Nanobody design against a Bacillaceae HPr-like protein

The target is the phosphotransferase system HPr-like phosphotransfer protein from Bacillaceae: MKKHMTFTLRNRISAATLMALSHRLKEEKRDVTFTLEQTSINADDTLSLISFFLVAPMNSTISLTCDEEDAEQVLYYVTQTILEENRPMANTSA

The starting nanobody, numbered sequentially along its chain, is: QVQLVETGGGLVQPGGSLRLSCTASGFTFSSSWMTWYRQAPGKQRELVAVINSSGSRTNYTDSVRGRFTISRDNTKNMVYLQMNSLKPEDTAVYYCNVFGGKSWGQGTQVTVSS

Predicted starting complex, target first:
Amino acid sequence: MKKHMTFTLRNRISAATLMALSHRLKEEKRDVTFTLEQTSINADDTLSLISFFLVAPMNSTISLTCDEEDAEQVLYYVTQTILEENRPMANTSA
Amino acid sequence: QVQLVETGGGLVQPGGSLRLSCTASGFTFSSSWMTWYRQAPGKQRELVAVINSSGSRTNYTDSVRGRFTISRDNTKNMVYLQMNSLKPEDTAVYYCNVFGGKSWGQGTQVTVSS
Repeated sequence: MKKHMTFTLRNRISAATLMALSHRLKEEKRDVTFTLEQTSINADDTLSLISFFLVAPMNSTISLTCDEEDAEQVLYYVTQTILEENRPMANTSA
Repeated sequence: QVQLVETGGGLVQPGGSLRLSCTASGFTFSSSWMTWYRQAPGKQRELVAVINSSGSRTNYTDSVRGRFTISRDNTKNMVYLQMNSLKPEDTAVYYCNVFGGKSWGQGTQVTVSS
């Protein structure tokens, strides 16, 4: 069975972060797909993953799909990487 | 059925320019992200440029950044690649596709040689 997750893109995600995520998922053989509109890419294709997050418009809703058996670990990785950088910037103006 | 027709290739000197065109059909073009790939002899096909559905955001492989520009016209179902400051290393067959797509056209040959 597949597990689905969505999030809204609020910030640019660095290429270094996406490369690290891509390499980790590939090493652990976890099949993760990102989808927006008619476009789907597999996270183990590093250049495609970087391009996907660079060309997606701000405030787009992005879907993530993975095998249910991987869902807990995949969610952990994505939370620690993509979602961490995707946080809205703190209001630092005085 | 996805159909992709690439045109505009040719022989050009180093430092020259070419504009490639791609006519696409068989899918909802205006909601699809489009790409240019290229394949040099003896090498794997590589992503060159990508453009989102509205054309508002793009990305390029490092070797062409600042020299190539991808664009699109959603009223004509066309995507373009403007190639400036061409180098011999850009010699390849160029293909357009839907981002992540599996159907390919014949491509258009670009040869950069003195």

All structures and binding outcomes here are computer predictions, not measurements.

The first mutant, W33L+M34L+S53V, is predicted to bind much more weakly than the starting design, which remains the parent sequence. Binder W33, in CDR1, lies against target L36, T39, F52, V55 and A56, a mostly hydrophobic patch. Binder S53 only grazes target E37, and M34 makes no stable contact. The mutant has no reliable pose. Leucine may be too small to replace the tryptophan ring, but the three swaps cannot be separated.

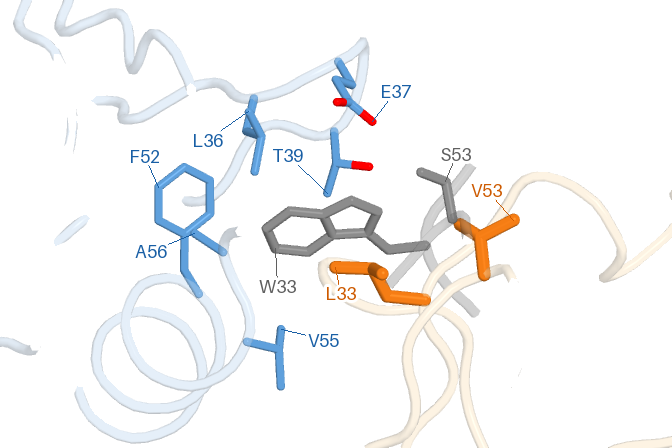
W33L and S53V near target L36, E37, T39, F52, V55 and A56, with old side chains in gray, new ones in orange and target residues in blue. Dashes in these pictures mark polar contacts in a single prediction; the text follows the consensus of the predictions, so the two can differ.

S31K leaves predicted binding about the same, and the parent sequence is kept. Serine and lysine at this CDR1 position both just brush target E37 and Q38, so the new positive charge forms no salt bridge with the nearby glutamate. Binder R57 gains contact with target R12, to no evident benefit.

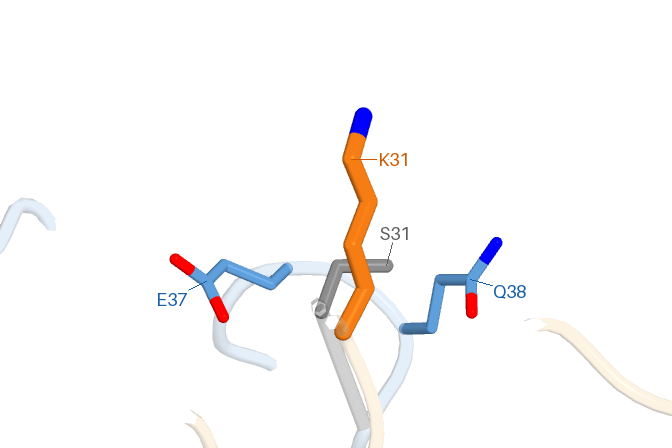
S31K beside target E37 and Q38.

With S32T+W33F, the nanobody is predicted to bind far more tightly, and this mutant becomes the parent sequence. Binder F33 keeps the contacts with target L36, T39, F52 and V55, gives up A56, and adds a backbone hydrogen bond to T39. Binder T32 touches target Q38 and T39 only lightly. Next door, binder S31 now rests on Q38 and forms a backbone-to-backbone hydrogen bond with it, while binder N59 eases away from target S51 and L54. The smaller ring may let CDR1 settle closer to the target backbone, though the threonine could contribute too.

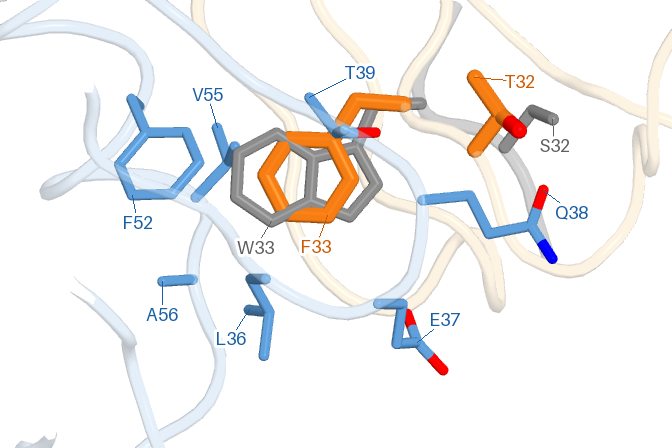
W33F and S32T with target L36, E37, Q38, T39, F52, V55 and A56.

The CDR2 mutant S53A+N59H is predicted to bind more weakly and is dropped. In the parent sequence, binder S53 now hydrogen bonds to target E37, which alanine cannot do without a hydroxyl. Binder H59 leans on target L54, where asparagine made only glancing contact, and binder R57 presses against target R12. The lost hydrogen bond is a plausible cost, but the histidine may also be responsible.

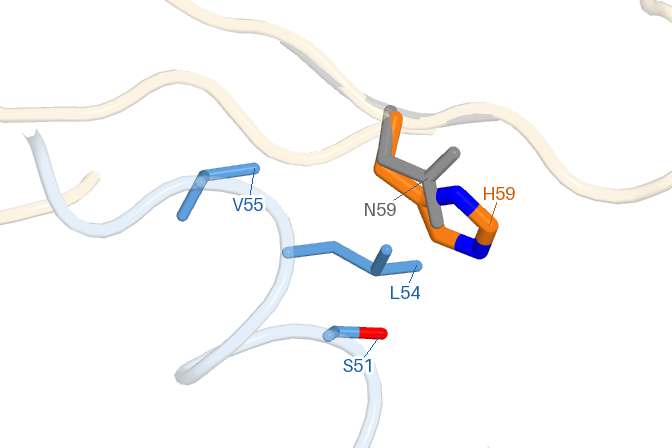
N59H near target S51, L54 and V55.

S31K+S56N+G101N is predicted to bind more tightly, and all three swaps enter the parent sequence. Binder K31 touches target Q38 and shares a backbone hydrogen bond with it, just as serine did. Neither position 56 in CDR2 nor 101 in CDR3 contacts the target steadily, before or after. The new contacts lie elsewhere: binder T32 with target Q38, F33 with target A56, and N59 with target L54. The effect may be indirect, through loop shape, and no single swap can be credited.

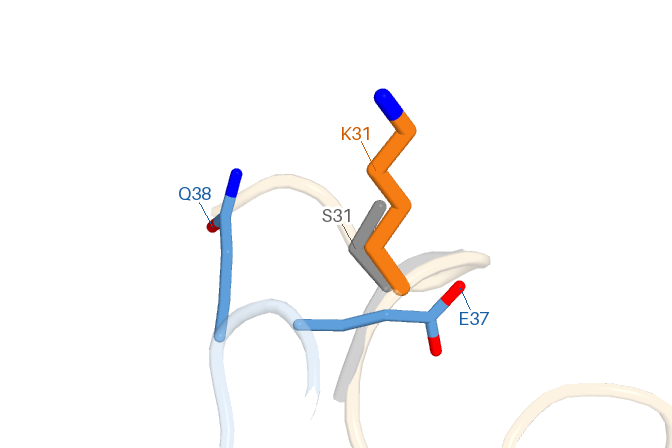
S31K with target E37 and Q38.

F99D is predicted to bind far more weakly and is not kept. Binder F99, in CDR3, sits between T39 and I41 on a target strand and S48, S51 and F52 on a target helix. With aspartate, no convincing pose emerges. The likely reason is that a short, charged side chain covers little of this partly hydrophobic surface and is costly to remove from water.

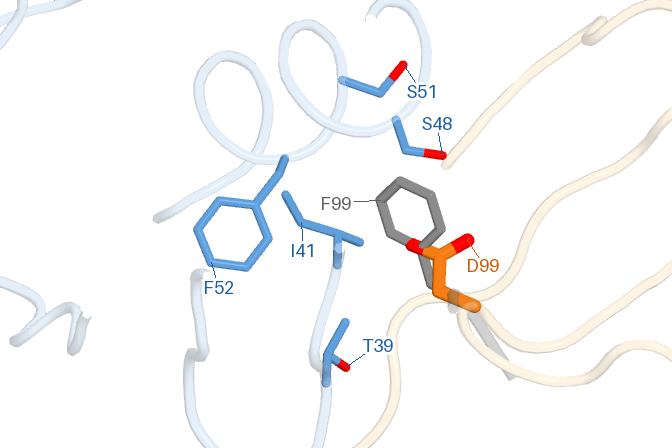
F99D among target T39, I41, S48, S51 and F52.

For R57Y, the prediction is much weaker binding, so the parent sequence stands. Binder R57, in CDR2, hydrogen bonds to the backbone of target L54 and lies along V55, although it is close to the like charge of target R12. Tyrosine removes that possible repulsion, yet the mutant cannot be placed with confidence. Arginine's long, flexible reach to the backbone seems to be worth more than the repulsion costs.

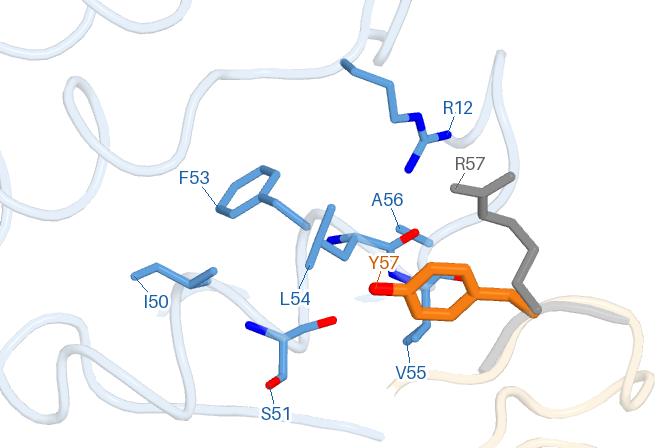
R57Y laid onto the earlier design's pose, with target R12, I50, S51, F53, L54, V55 and A56.

The CDR3 mutant G100E is predicted to bind more tightly and takes over as the parent sequence. Glycine scarcely reaches target S40 and I41, whereas glutamate lies against I41 and N42 and hydrogen bonds to the N42 backbone. Binder K31 also gains contact with target E37, while binder T32, N59 and F99 loosen from target Q38, L54 and S51, respectively. Extending the interface along the strand apparently outweighs both those losses and the nearby negative charge of target D45.

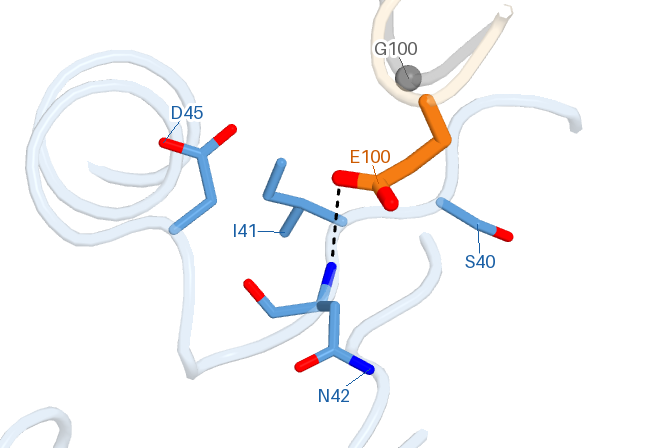
G100E with target S40, I41, N42 and D45.

K31S+S53G+R57S is predicted to bind much more weakly and is set aside. It has no dependable pose. The swaps remove the binder's lysine from target E37 and Q38, a serine from the edge of E37, and the arginine from target L54 and V55. Given the tyrosine result, losing R57 is the leading suspect, since serine is probably too short to reach the L54 backbone. The other two swaps may add to the loss.

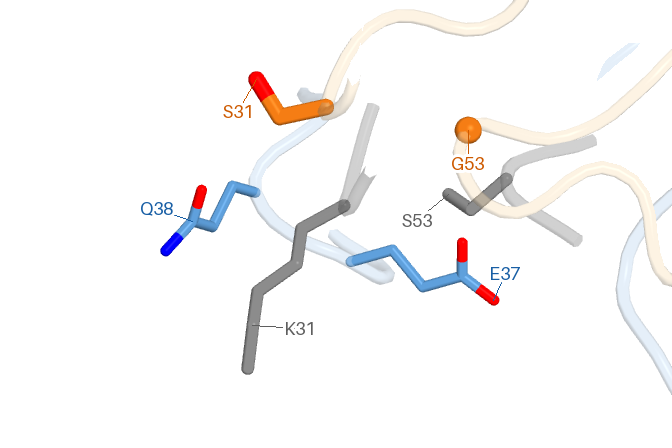
K31S and S53G near target E37 and Q38.

Weaker binding is predicted for K31N, and the lysine stays. Asparagine preserves the contacts with target E37 and Q38, including the backbone hydrogen bond. Further off, binder F33 loses target L36 and binder F99 loses target F52. The contacts at position 31 do not explain the result. Since serine and lysine performed alike earlier, a subtle change in how the aromatic rings sit may matter more than the lost charge.

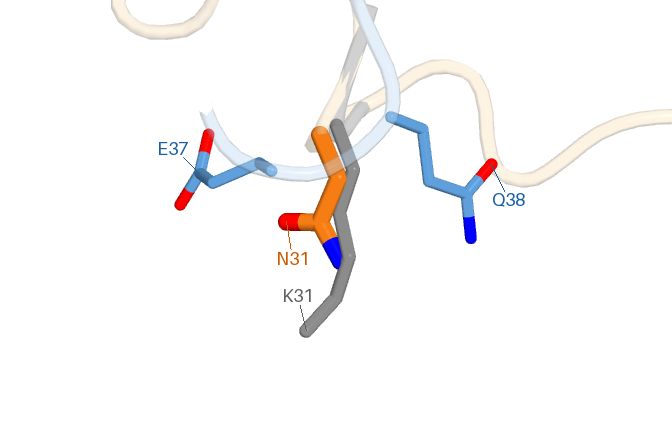
K31N beside target E37 and Q38.

N52T+F99I is predicted to bind more weakly than the parent sequence and is not carried forward. Binder N52, in CDR2, rests on target V55 and hydrogen bonds to its backbone, while threonine hardly touches it. Binder I99 keeps target I41 and F52, loses T39, and gains S51 and a backbone hydrogen bond to S48. The whole pose shifts. Framework residues Y37 and R45 of the binder meet target L47, and Y37 hydrogen bonds to target S51, but CDR1 loses its backbone hydrogen bonds to target Q38 and T39. The framework contacts seem not to make up for this.

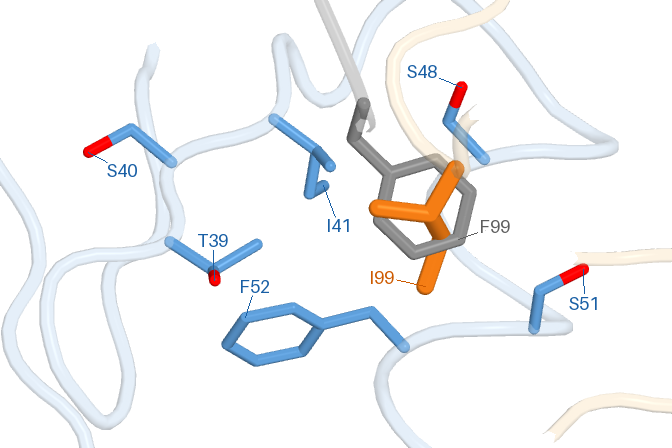
F99I with target T39, S40, I41, S48, S51 and F52.

R57Y, now on the parent sequence that carries E100, is again predicted to bind far more weakly and is discarded. Once more there is no reliable pose. The added CDR3 contacts evidently do not compensate for replacing the arginine that holds target L54 and V55 from CDR2.

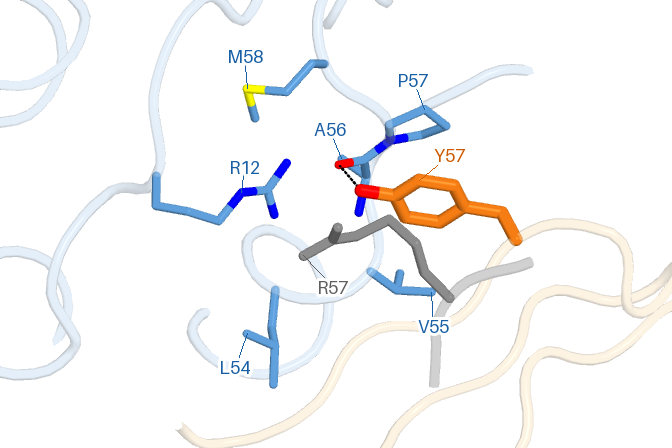
R57Y near target R12, L54, V55, A56, P57 and M58.

T58S makes no appreciable difference to predicted binding, so the parent sequence is unchanged. Either side chain at this CDR2 position only skims target V55, which suggests that threonine's extra methyl does little at the interface. Binder F99 loses contact with target F52 here as well, so that loss need not signal weaker predicted binding.

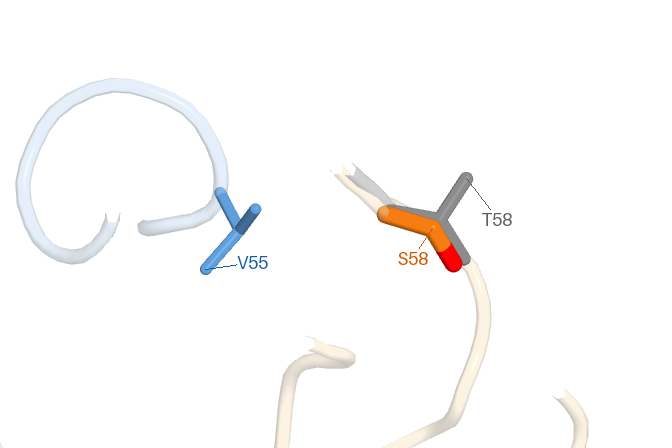
T58S beside target V55.

The mutant N52L is predicted to bind much more weakly and is left behind. Leucine is close to asparagine in size and might seem a good partner for target V55, but it has no amide to hydrogen bond with that residue's backbone. No trustworthy pose is found. This spot appears to need a polar group as well as a close fit.

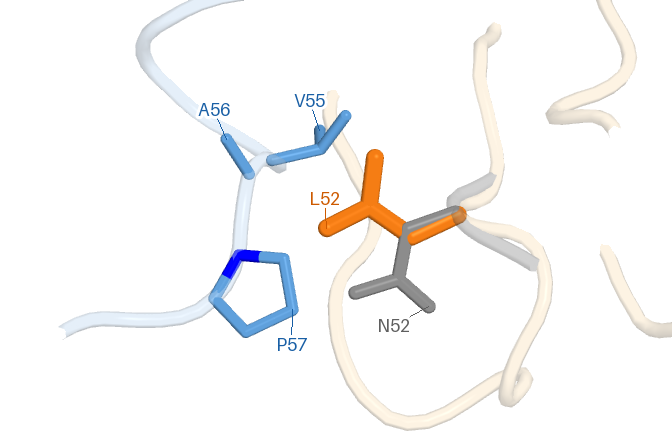
N52L laid onto the earlier design's pose, with target V55, A56 and P57.

With T32I+N52K, predicted binding is far weaker, and the parent sequence holds. This mutant also lacks a credible pose. Isoleucine adds hydrophobic bulk where binder T32 lightly meets target Q38 and T39. Lysine can donate hydrogen bonds, but it is charged and probably too long to take asparagine's place against target V55. The leucine result points toward position 52, without clearing T32I.

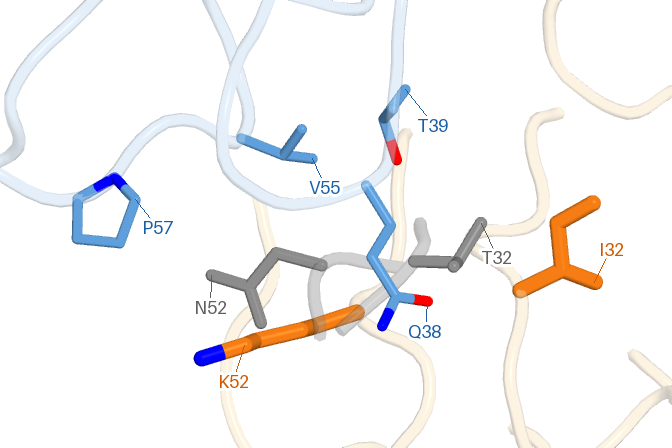
N52K and T32I near target Q38, T39, V55 and P57.

T28D+F33S+E100D is predicted to bind far more weakly and goes no further. Binder T28 only grazes target Q38. Serine at 33 takes away the ring covering target L36, F52 and V55, and aspartate at 100 shortens the side chain that reaches target I41 and N42 while keeping its charge. The mutant cannot be placed reliably. Loss of the ring is the likeliest cause, though it is not tested alone.

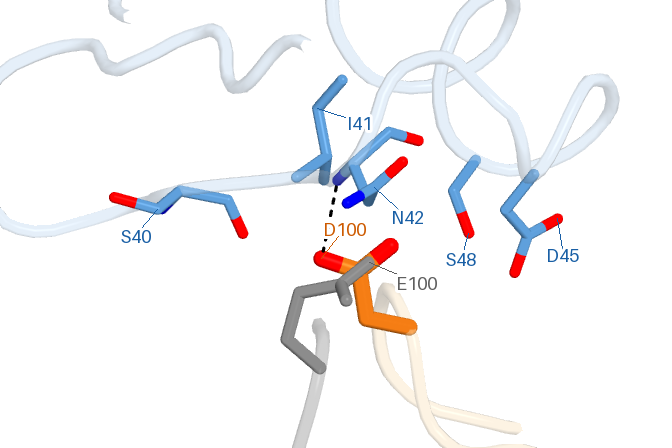
E100D with target S40, I41, N42, D45 and S48.

T32N is predicted to bind more weakly, so threonine is retained. Asparagine sits more firmly on target Q38, but binder K31 loses target E37, F33 loses target A56, and F99 loses target F52. Position 32 may matter mainly for how it seats CDR1, so more contact of its own is not necessarily useful.

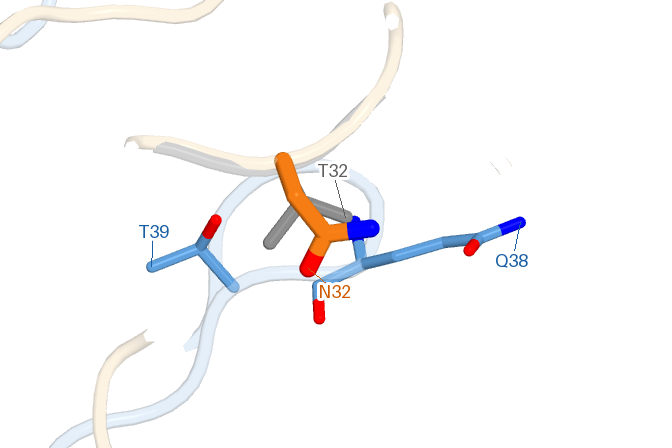
T32N beside target Q38 and T39.

For N52A, the prediction is much weaker binding, and the parent sequence is kept. Alanine still touches target V55 but makes no hydrogen bond to its backbone. Binder N59 gains target L54, while F33 and F99 lose target L36 and F52, respectively. Every replacement tried for N52 fares worse, alone or in combination, which suggests that both the amide and its exact reach matter.

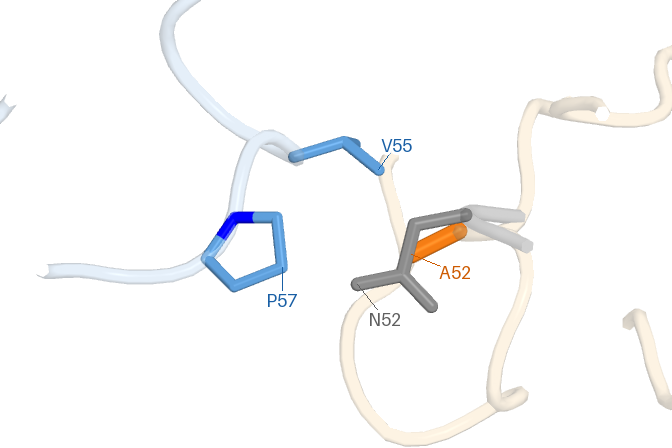
N52A with target V55 and P57.

The best design carries S31K+S32T+W33F+S56N+G100E+G101N. It has a confidently modelled interface and is predicted to bind far more tightly than the starting nanobody: QVQLVETGGGLVQPGGSLRLSCTASGFTFSKTFMTWYRQAPGKQRELVAVINSSGNRTNYTDSVRGRFTISRDNTKNMVYLQMNSLKPEDTAVYYCNVFENKSWGQGTQVTVSS

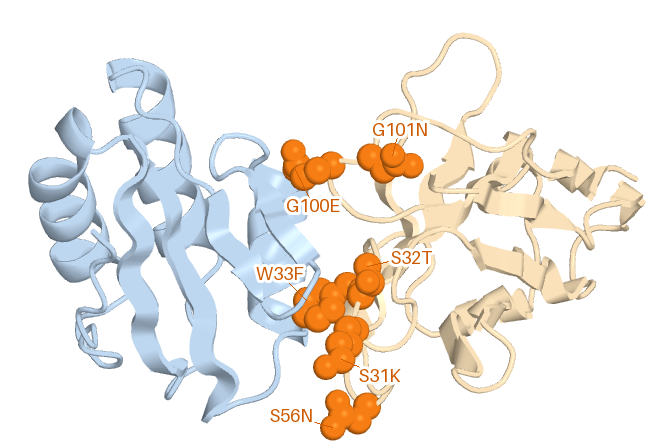
The whole final complex, with the target in pale blue, the binder in pale orange and side chains that differ from the start as orange spheres.

Against this target, the predictions favor two aromatic rings flanked by hydrogen bonds to the target backbone. Binder F33, introduced together with T32, covers target L36, T39, F52, V55 and A56, and binder F99 covers target T39, I41, S48 and F52. In CDR2, asparagine at 52 and arginine at 57 bond to the backbones of target V55 and L54, supported by binder V50 against target S51 and V55 and binder N59 bonding to S51. Along the target's strand and adjoining loop, the CDR1 backbone meets Q38 and T39, and glutamate at 100 reaches the N42 backbone. Lysine is preferred to asparagine at 31, and threonine to asparagine at 32, while 58 tolerates serine.

The predictions disfavor replacing binder N52 or R57 and putting aspartate at 99. Non-aromatic residues at 33 also fare poorly, though only tested alongside other swaps. A nearby like charge is not reason enough to remove a side chain, since R57 and E100 both have one and both are predicted to bind better than the neutral residues compared with them.